Minibinder design against L-threonylcarbamoyladenylate synthase

The binder covered a patch of L-threonylcarbamoyladenylate synthase from Gammaproteobacteria, made up of two helices near the start of the chain and a stretch near its end. This surface mixed nonpolar side chains with arginines and an aspartate. All structures and binding changes here were computed, not measured.

Target sequence: MTSAPHTSARVLTLGGIIAHQTDTVFGFACLPQEPILRRLAAIKQRAPQRGFILLAASIDQLDPYIDGRAEELERLTQVPSVPTTWLVTAAQNLPPSLLGEHNKIAVRLVCQQTLVALCRQVGPIASTSANISQQDTCADTAQLRTMFGPQIDYIETHAVAGTGQASRIIDCLSQEIIRA

The starting binder had 64 residues and three helices: MESDREAMEEFLEEHGDRLADRLLEEYREYAAQGNAESAEFIARQYRILIRLMDGDLSALDEIN

A model of the two together, with the target as the first chain:
């Protein structure tokens, strides 16, 4: 293992916010703890009601965050052909900023090796695109440093293949496509 | 591949002071707001980081 996932893992574990390439777009990440989530929302100038996506390496990591019906859990075991964020029935007492004003939590099971290794080491992580809310996502680390450098604790440079497009979003129980 | 100790020492040398300053500022902001639960969470992370920076790597056992 290179040192890249270890540095990101250490920053996350100590309560920091990282920027890194994900399986979709360049994103910000932090542990799903309310104090850190509020800081991330402020960096993005995002309303707290919007919530975040929870990335995980396995369904077991999601157990504290979901109250999934058997059908939802079964669908989460299936590997989608494209990066897919599922809206799943949320557990009680989640950090308010993670869930926002919704009763469903947005989760994505990652398959890319570096993201899997990161989540295995630190647990599930809250994730959002690397941009000011409603603006284009940063295309590379140089742009990210210019826009966010003082506010982000670590910018991961380890290469990860990403689609360049935000994930689709599907309500897991109803199968309604919220975003294609 | 570097050991976890070497990776942690390099991280602390390169990033530790900045992260410590950020955690302290966040602590002060939450304390000023009267948000004791958030302030205590941040204070715990800060104390762990300071112990690590002082060479006490056993502080890693308190991260959860």
């Amino acid at each position: 293992m290179t040192s890249a996932p270890h540095t990101s893992a250490r920053v996350l574990t100590l309560g920091g916010i990282i920027a890194h390439q994900t399986d979709t777009v360049f994103g910000f990440a932090c542990l799903p703890q309310e104090p850190i989530l509020r800081r991330l929302a402020a960096i993005k100038q995002r309303a707290p009601q919007r919530g975040f996506i929870l990335l995980a390496a396995s369904i077991d990591q999601l157990d504290p965050y979901i109250d999934g019906r058997a059908e939802e859990l079964e669908r989460l075991t299936q590997v989608p052909s494209v990066p897919t964020t599922w809206l799943v029935t949320a557990a009680q007492n989640l950090p308010p900023s993670l869930l926002g004003e919704h009763n469903k939590i947005a989760v994505r099971l990652v398959c890319q090796q570096t993201l899997v290794a990161l989540c295995r080491q630190v647990g599930p992580i809250a994730s959002t695109s690397a941009n000011i809310s409603q603006q284009d996502t940063c295309a590379d680390t140089a742009q990210l440093r210019t826009m966010f450098g003082p506010q982000i604790d670590y910018i991961e440079t380890h290469a990860v293949a990403g689609t360049g497009q935000a994930s689709r979003i599907i309500d897991c129980l109803s199968q309604e496509i919220i975003r294609a | 591949m570097e050991s976890d100790r070497e990776a942690m020492e390099e991280f602390l040398e390169e990033h530790g002071d900045r992260l410590a300053d950020r955690l302290l500022e966040e602590y002060r902001e939450y304390a000023a707001q009267g948000n004791a639960e958030s302030a205590e969470f941040i204070a715990r992370q800060y104390r762990i980081l300071i112990r690590l920076m002082d060479g006490d790597l056993s502080a890693l056992d308190e991260i959860n």

The first step was F11L, at a phenylalanine in binder helix 1 that lay against target Thr7, Arg10, Val11 and Leu14. With this mutation, the predicted hold on the target loosened sharply. The variant could not be placed reliably, perhaps because leucine was too small to span the surface that the ring had covered.

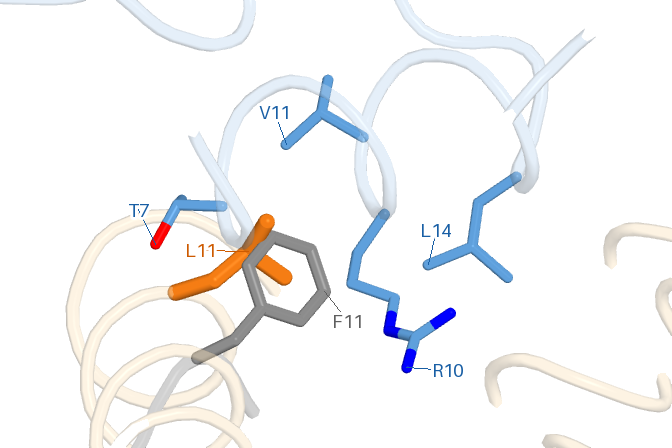
F11L beside target Thr7, Arg10, Val11 and Leu14, with the old side chain gray, the new one orange and target residues blue. Only one of the repeated predictions is pictured each time, with dashes for its possible hydrogen bonds; a bond that most other predictions lack is treated as absent in the text.

Next came R18N and Y30L in helix 1. Binder Arg18 had made a salt bridge and a backbone hydrogen bond with target Asp153, while binder Tyr30 had rested on target Pro35 and bonded to its backbone. Taken together, the mutations appeared to disfavor predicted binding. No dependable pose emerged, and the loss of either the charge or the hydroxyl could have been responsible.

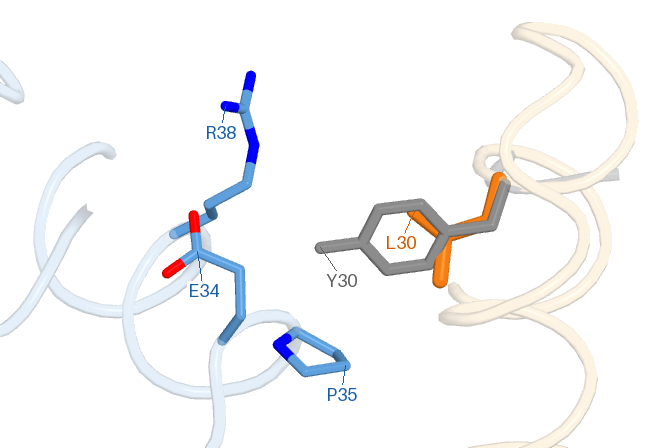
Y30L, laid onto the earlier pose, with target Glu34, Pro35 and Arg38.

R22E reversed a charge in helix 1, where binder Arg22 paired with target Asp153 but also sat near the like charge of target Arg39. The computed verdict was destabilizing for binding. The pose was uncertain, but facing Asp153 with an acid probably cost more than any attraction to Arg39 returned.

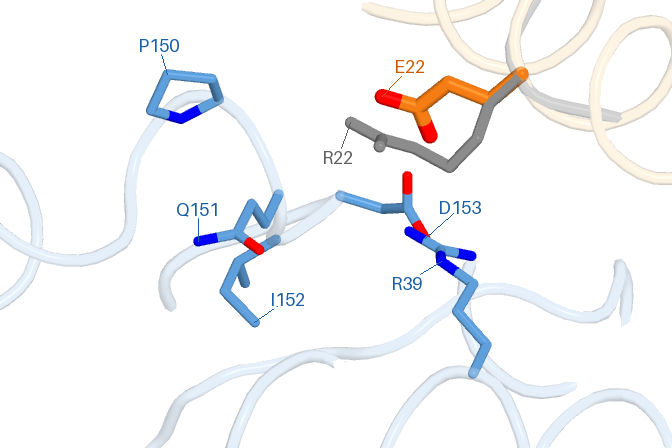
R22E, laid onto the earlier pose, with target Arg39 and Asp153.

S38K replaced a small serine in helix 2 that touched target Pro35. With lysine there, the modelled grip became much weaker. No clear binding position was found. The long, positive side chain may have been crowded, or repelled by nearby target Arg38.

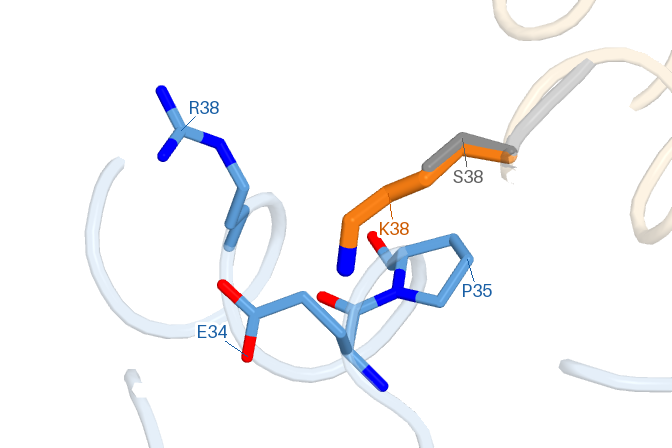
S38K, laid onto the earlier pose, with target Glu34, Pro35 and Arg38.

L19R and E26D were tried together in helix 1. Binder Leu19 had contacted target Leu14, and binder Glu26 had formed a salt bridge with target Arg39. The pair appeared to work against binding in the prediction, and left the pose unresolved. Arginine may have suited the nonpolar contact poorly, or aspartate may have been too short for the bridge.

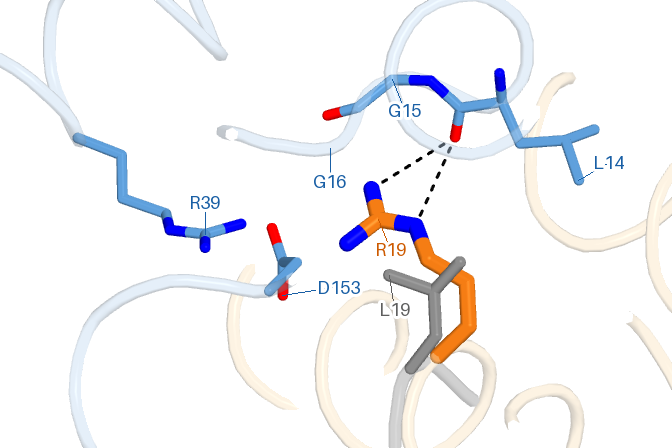
L19R with target Leu14, Gly16, Arg39 and Asp153.

R22D put a shorter acid in place of binder Arg22, the salt-bridge partner of target Asp153 and neighbor of target Arg39. This change was predicted to destabilize the complex. As with glutamate, there was no trustworthy pose, and both results suggested that Asp153 governed the preferred charge here.

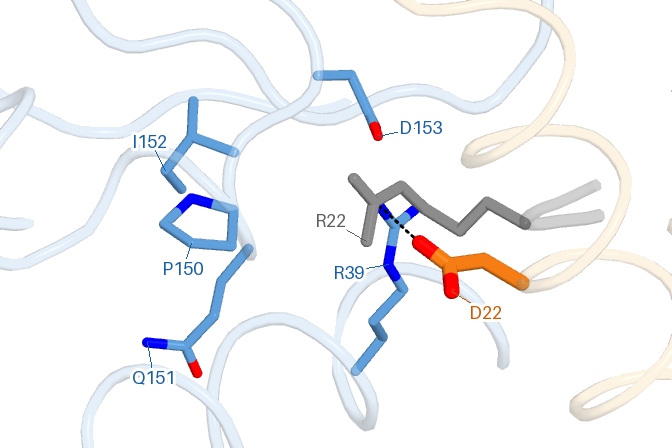
R22D with target Arg39 and Asp153.

F41W enlarged a ring in helix 2 that sat against target Gln33, Pro35 and Ile36. With tryptophan present, the predicted hold tightened, and F41W entered the working design. The new ring kept target Gln33 and Ile36, left Pro35 and reached Gly15 and Leu31, apparently filling more space between the two target segments. Binder Ile63 also gained contact with target Leu14.

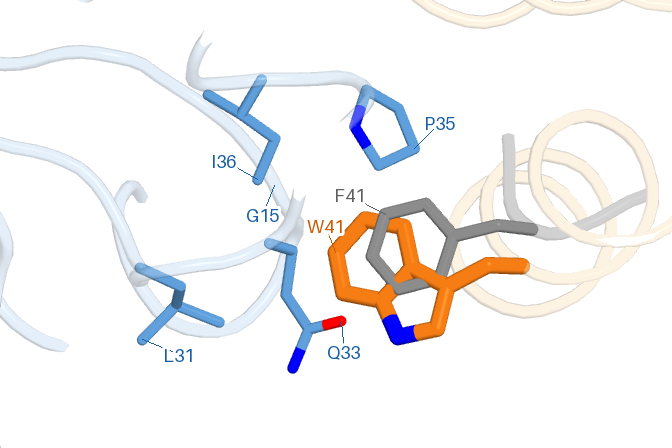
F41W with target Gly15, Leu31, Gln33, Pro35 and Ile36.

The next step combined Q45L in helix 2 with I63Q in helix 3. Binder Gln45 had hydrogen-bonded to the backbone of target Thr13 and leaned on Leu14, and binder Ile63 had touched both. Together, the mutations appeared to disfavor modelled binding strongly, and no reliable pose remained. One removed a hydrogen-bonding group and the other made a nonpolar contact polar, so either might have done the damage.

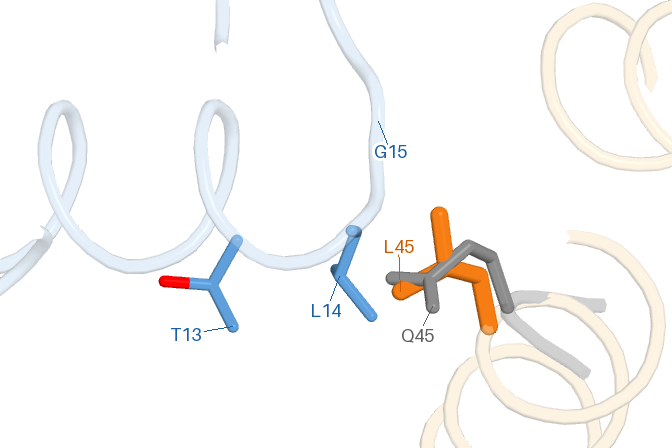
Q45L with target Thr13, Leu14 and Gly15.

M8Y, H15W, L49I and I63L followed. Binder Met8 had touched target Arg10, and binder His15 target Tyr154. Binder Leu49 and Ile63 had both met target Leu14, the latter also reaching Thr13. The computed verdict on the set was destabilizing. Binder Tyr8 and Leu63 kept the old contacts and Trp15 added target Asp153, but binder Ile49 only grazed target Leu14. That looser fit was a possible cause, though it was never tested alone.

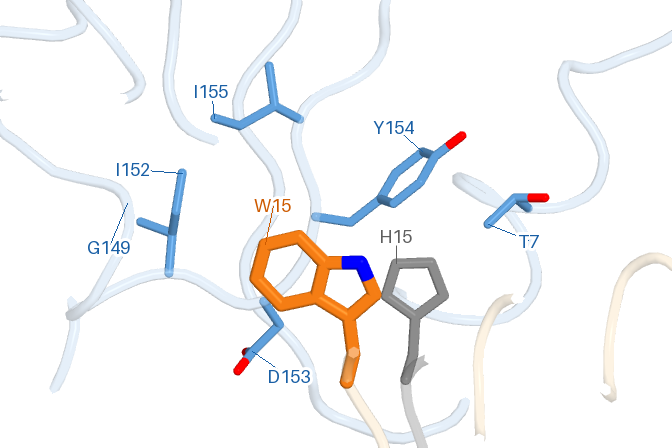
H15W with target Thr7, Asp153 and Tyr154.

Another step joined M8G, L19R, E26D and Q45K. On the target, the old residues had respectively touched Arg10, contacted Leu14 and Asp153, paired with Arg39, and met both Leu14 and the Thr13 backbone. With all four present, the expected hold loosened greatly, and the binder could not be positioned with confidence. The set included a pair that had already fared poorly, and glycine may also have weakened helix 1.

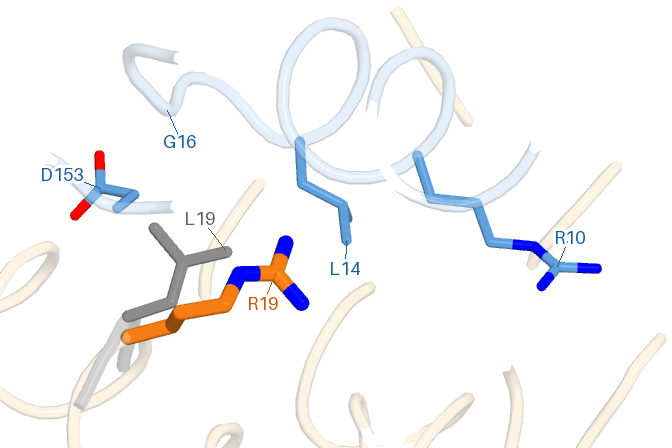
L19R, laid onto the earlier pose, with target Arg10, Leu14, Gly16 and Asp153.

D4P and Q45R came next. Binder Asp4, at the start of helix 1, had only brushed target Arg10, while binder Gln45 engaged the target's Thr13 backbone and Leu14. As a pair, the mutations appeared to favor predicted binding strongly, and both joined the working design. Binder Arg45 kept the glutamine's interactions, Pro4 had no lasting target contact, and binder Ile48 and Ile63 lost touch with target Leu14. These contacts did not explain the gain. Proline can suit a helix's first turn, and arginine can donate hydrogen bonds to the carbonyls at a helix's end, but neither mutation was isolated.

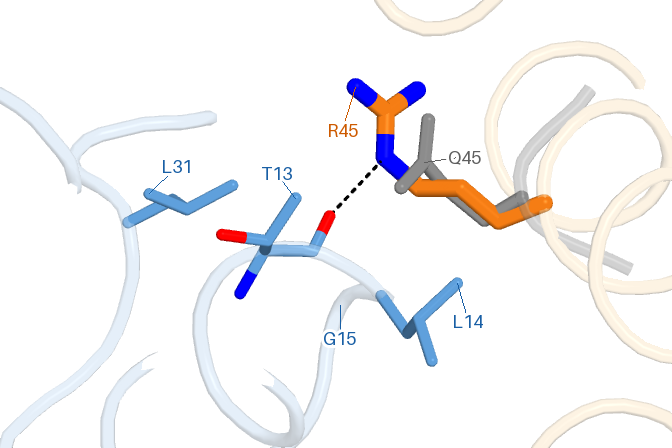
Q45R with target Thr13, Leu14, Gly15 and Leu31.

F11L, R18H, L19H and L23M then altered helix 1. Binder Phe11 had covered target Thr7, Arg10, Val11 and Leu14, and binder Arg18 had bonded to the backbone of target Gly149 and Ile152. Binder Leu19 had met target Leu14 and Asp153, while binder Leu23 skimmed target Leu14 and Gly15. The predicted verdict was severely destabilizing, with no credible pose. F11L had been very costly alone and might have sufficed here.

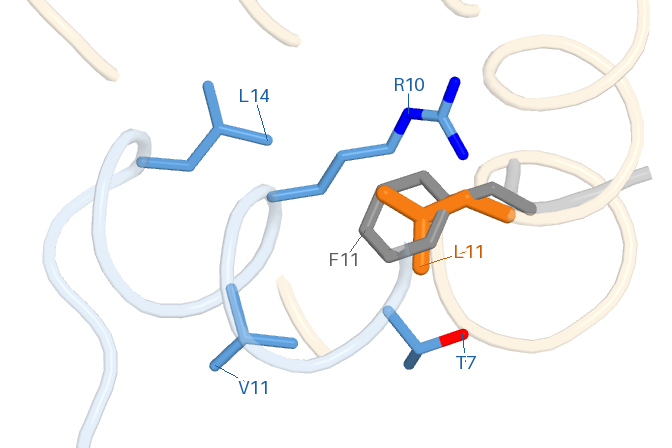
F11L, laid onto the earlier pose, with target Thr7, Arg10, Val11 and Leu14.

A7E, M8F, H15K and S38N were made together. Binder Ala7 had been marginally in touch with target Arg10, which binder Met8 also contacted. Binder His15 had lain against target Thr7 and Tyr154, and binder Ser38 against target Pro35. With these mutations the modelled grip strengthened, and all four were carried forward.

Binder Glu7 hydrogen-bonded to target Thr7 and Tyr154, and binder Lys15 to the backbone of target Gly149 and Ile152. Binder Phe8 covered target Arg10 and Leu14, while Phe11 shifted from those two toward target Asp153 and Tyr154. Binder Asn38 stayed on target Pro35, binder Pro4 gained target His6, and binder Arg18 lost its bond to target Gly149. The new hydrogen bonds and shared aromatic coverage plausibly helped, although no single mutation could be credited.

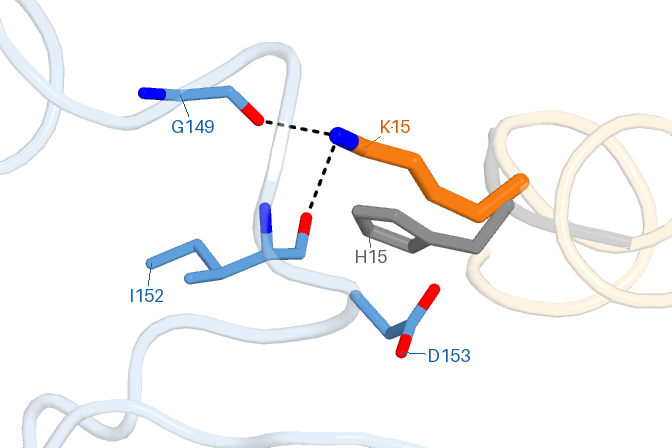
H15K with target Gly149, Ile152 and Asp153, the old binder laid onto the new pose.

I63L changed a helix 3 residue that by then touched target Thr13 and Leu14 again. Taken on its own, it appeared roughly neutral for predicted binding and was not kept. Leucine made the same contacts, suggesting that either branched shape fitted.

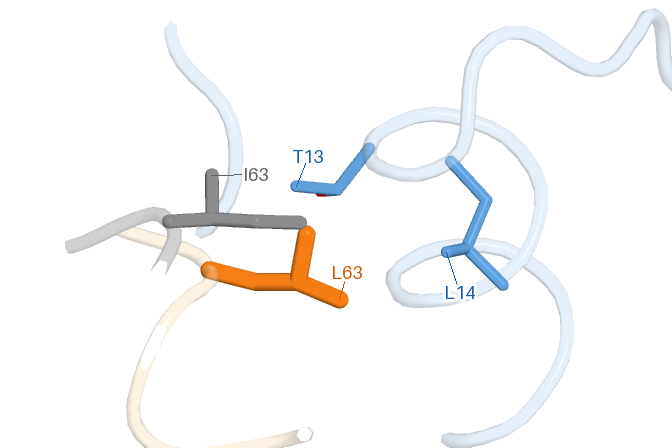
I63L with target Thr13 and Leu14.

R5E and E37R swapped two charges. Binder Arg5 had just brushed target His6, and binder Glu37 had no persistent partner on the target. The computed verdict was about neutral, and the working design stood. Binder Glu5 formed a salt bridge with target Arg10, while binder Arg37 stayed clear of the target. The bridge may have been too exposed to water to add much.

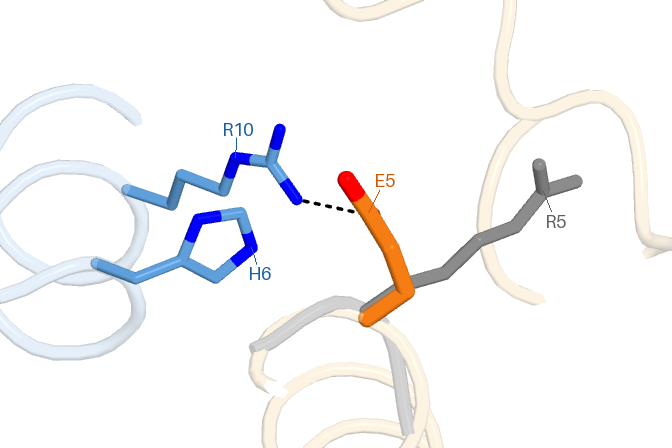
R5E with target His6 and Arg10.

The best design carried D4P, A7E, M8F, H15K, S38N, F41W and Q45R. It was predicted to bind far better than the start, with a confidently modelled interface.

Final sequence: MESPREEFEEFLEEKGDRLADRLLEEYREYAAQGNAENAEWIARRYRILIRLMDGDLSALDEIN

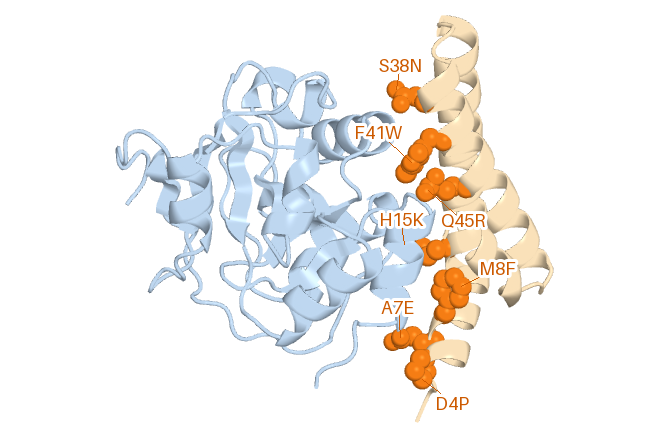
The final complex, with the target pale blue, the binder pale orange and side chains that differ from the start as orange spheres.

Overall, the predictions favored nonpolar cover for target Leu14, supplied by binder Phe8, Ile48, Leu49, Leu52 and either isoleucine or leucine at 63. The clearest single preferences were for binder Phe11 over the target's first helix, Trp41 against target Leu31 and Ile36, and Arg22 opposite target Asp153.

With less certainty, since they were changed only in groups, the predictions favored long hydrogen-bond donors toward the target backbone: binder Arg45 at Thr13, Lys15 at Gly149 and Ile152, and Arg18 at Pro150. The same caution applied to binder Glu7 beside target Thr7 and Tyr154, Glu26 opposite target Arg39, and Tyr30 on target Pro35. The changes to avoid were leucine at binder position 11, an acid at 22, and lysine at 38, where the smaller, neutral serine and asparagine were accommodated.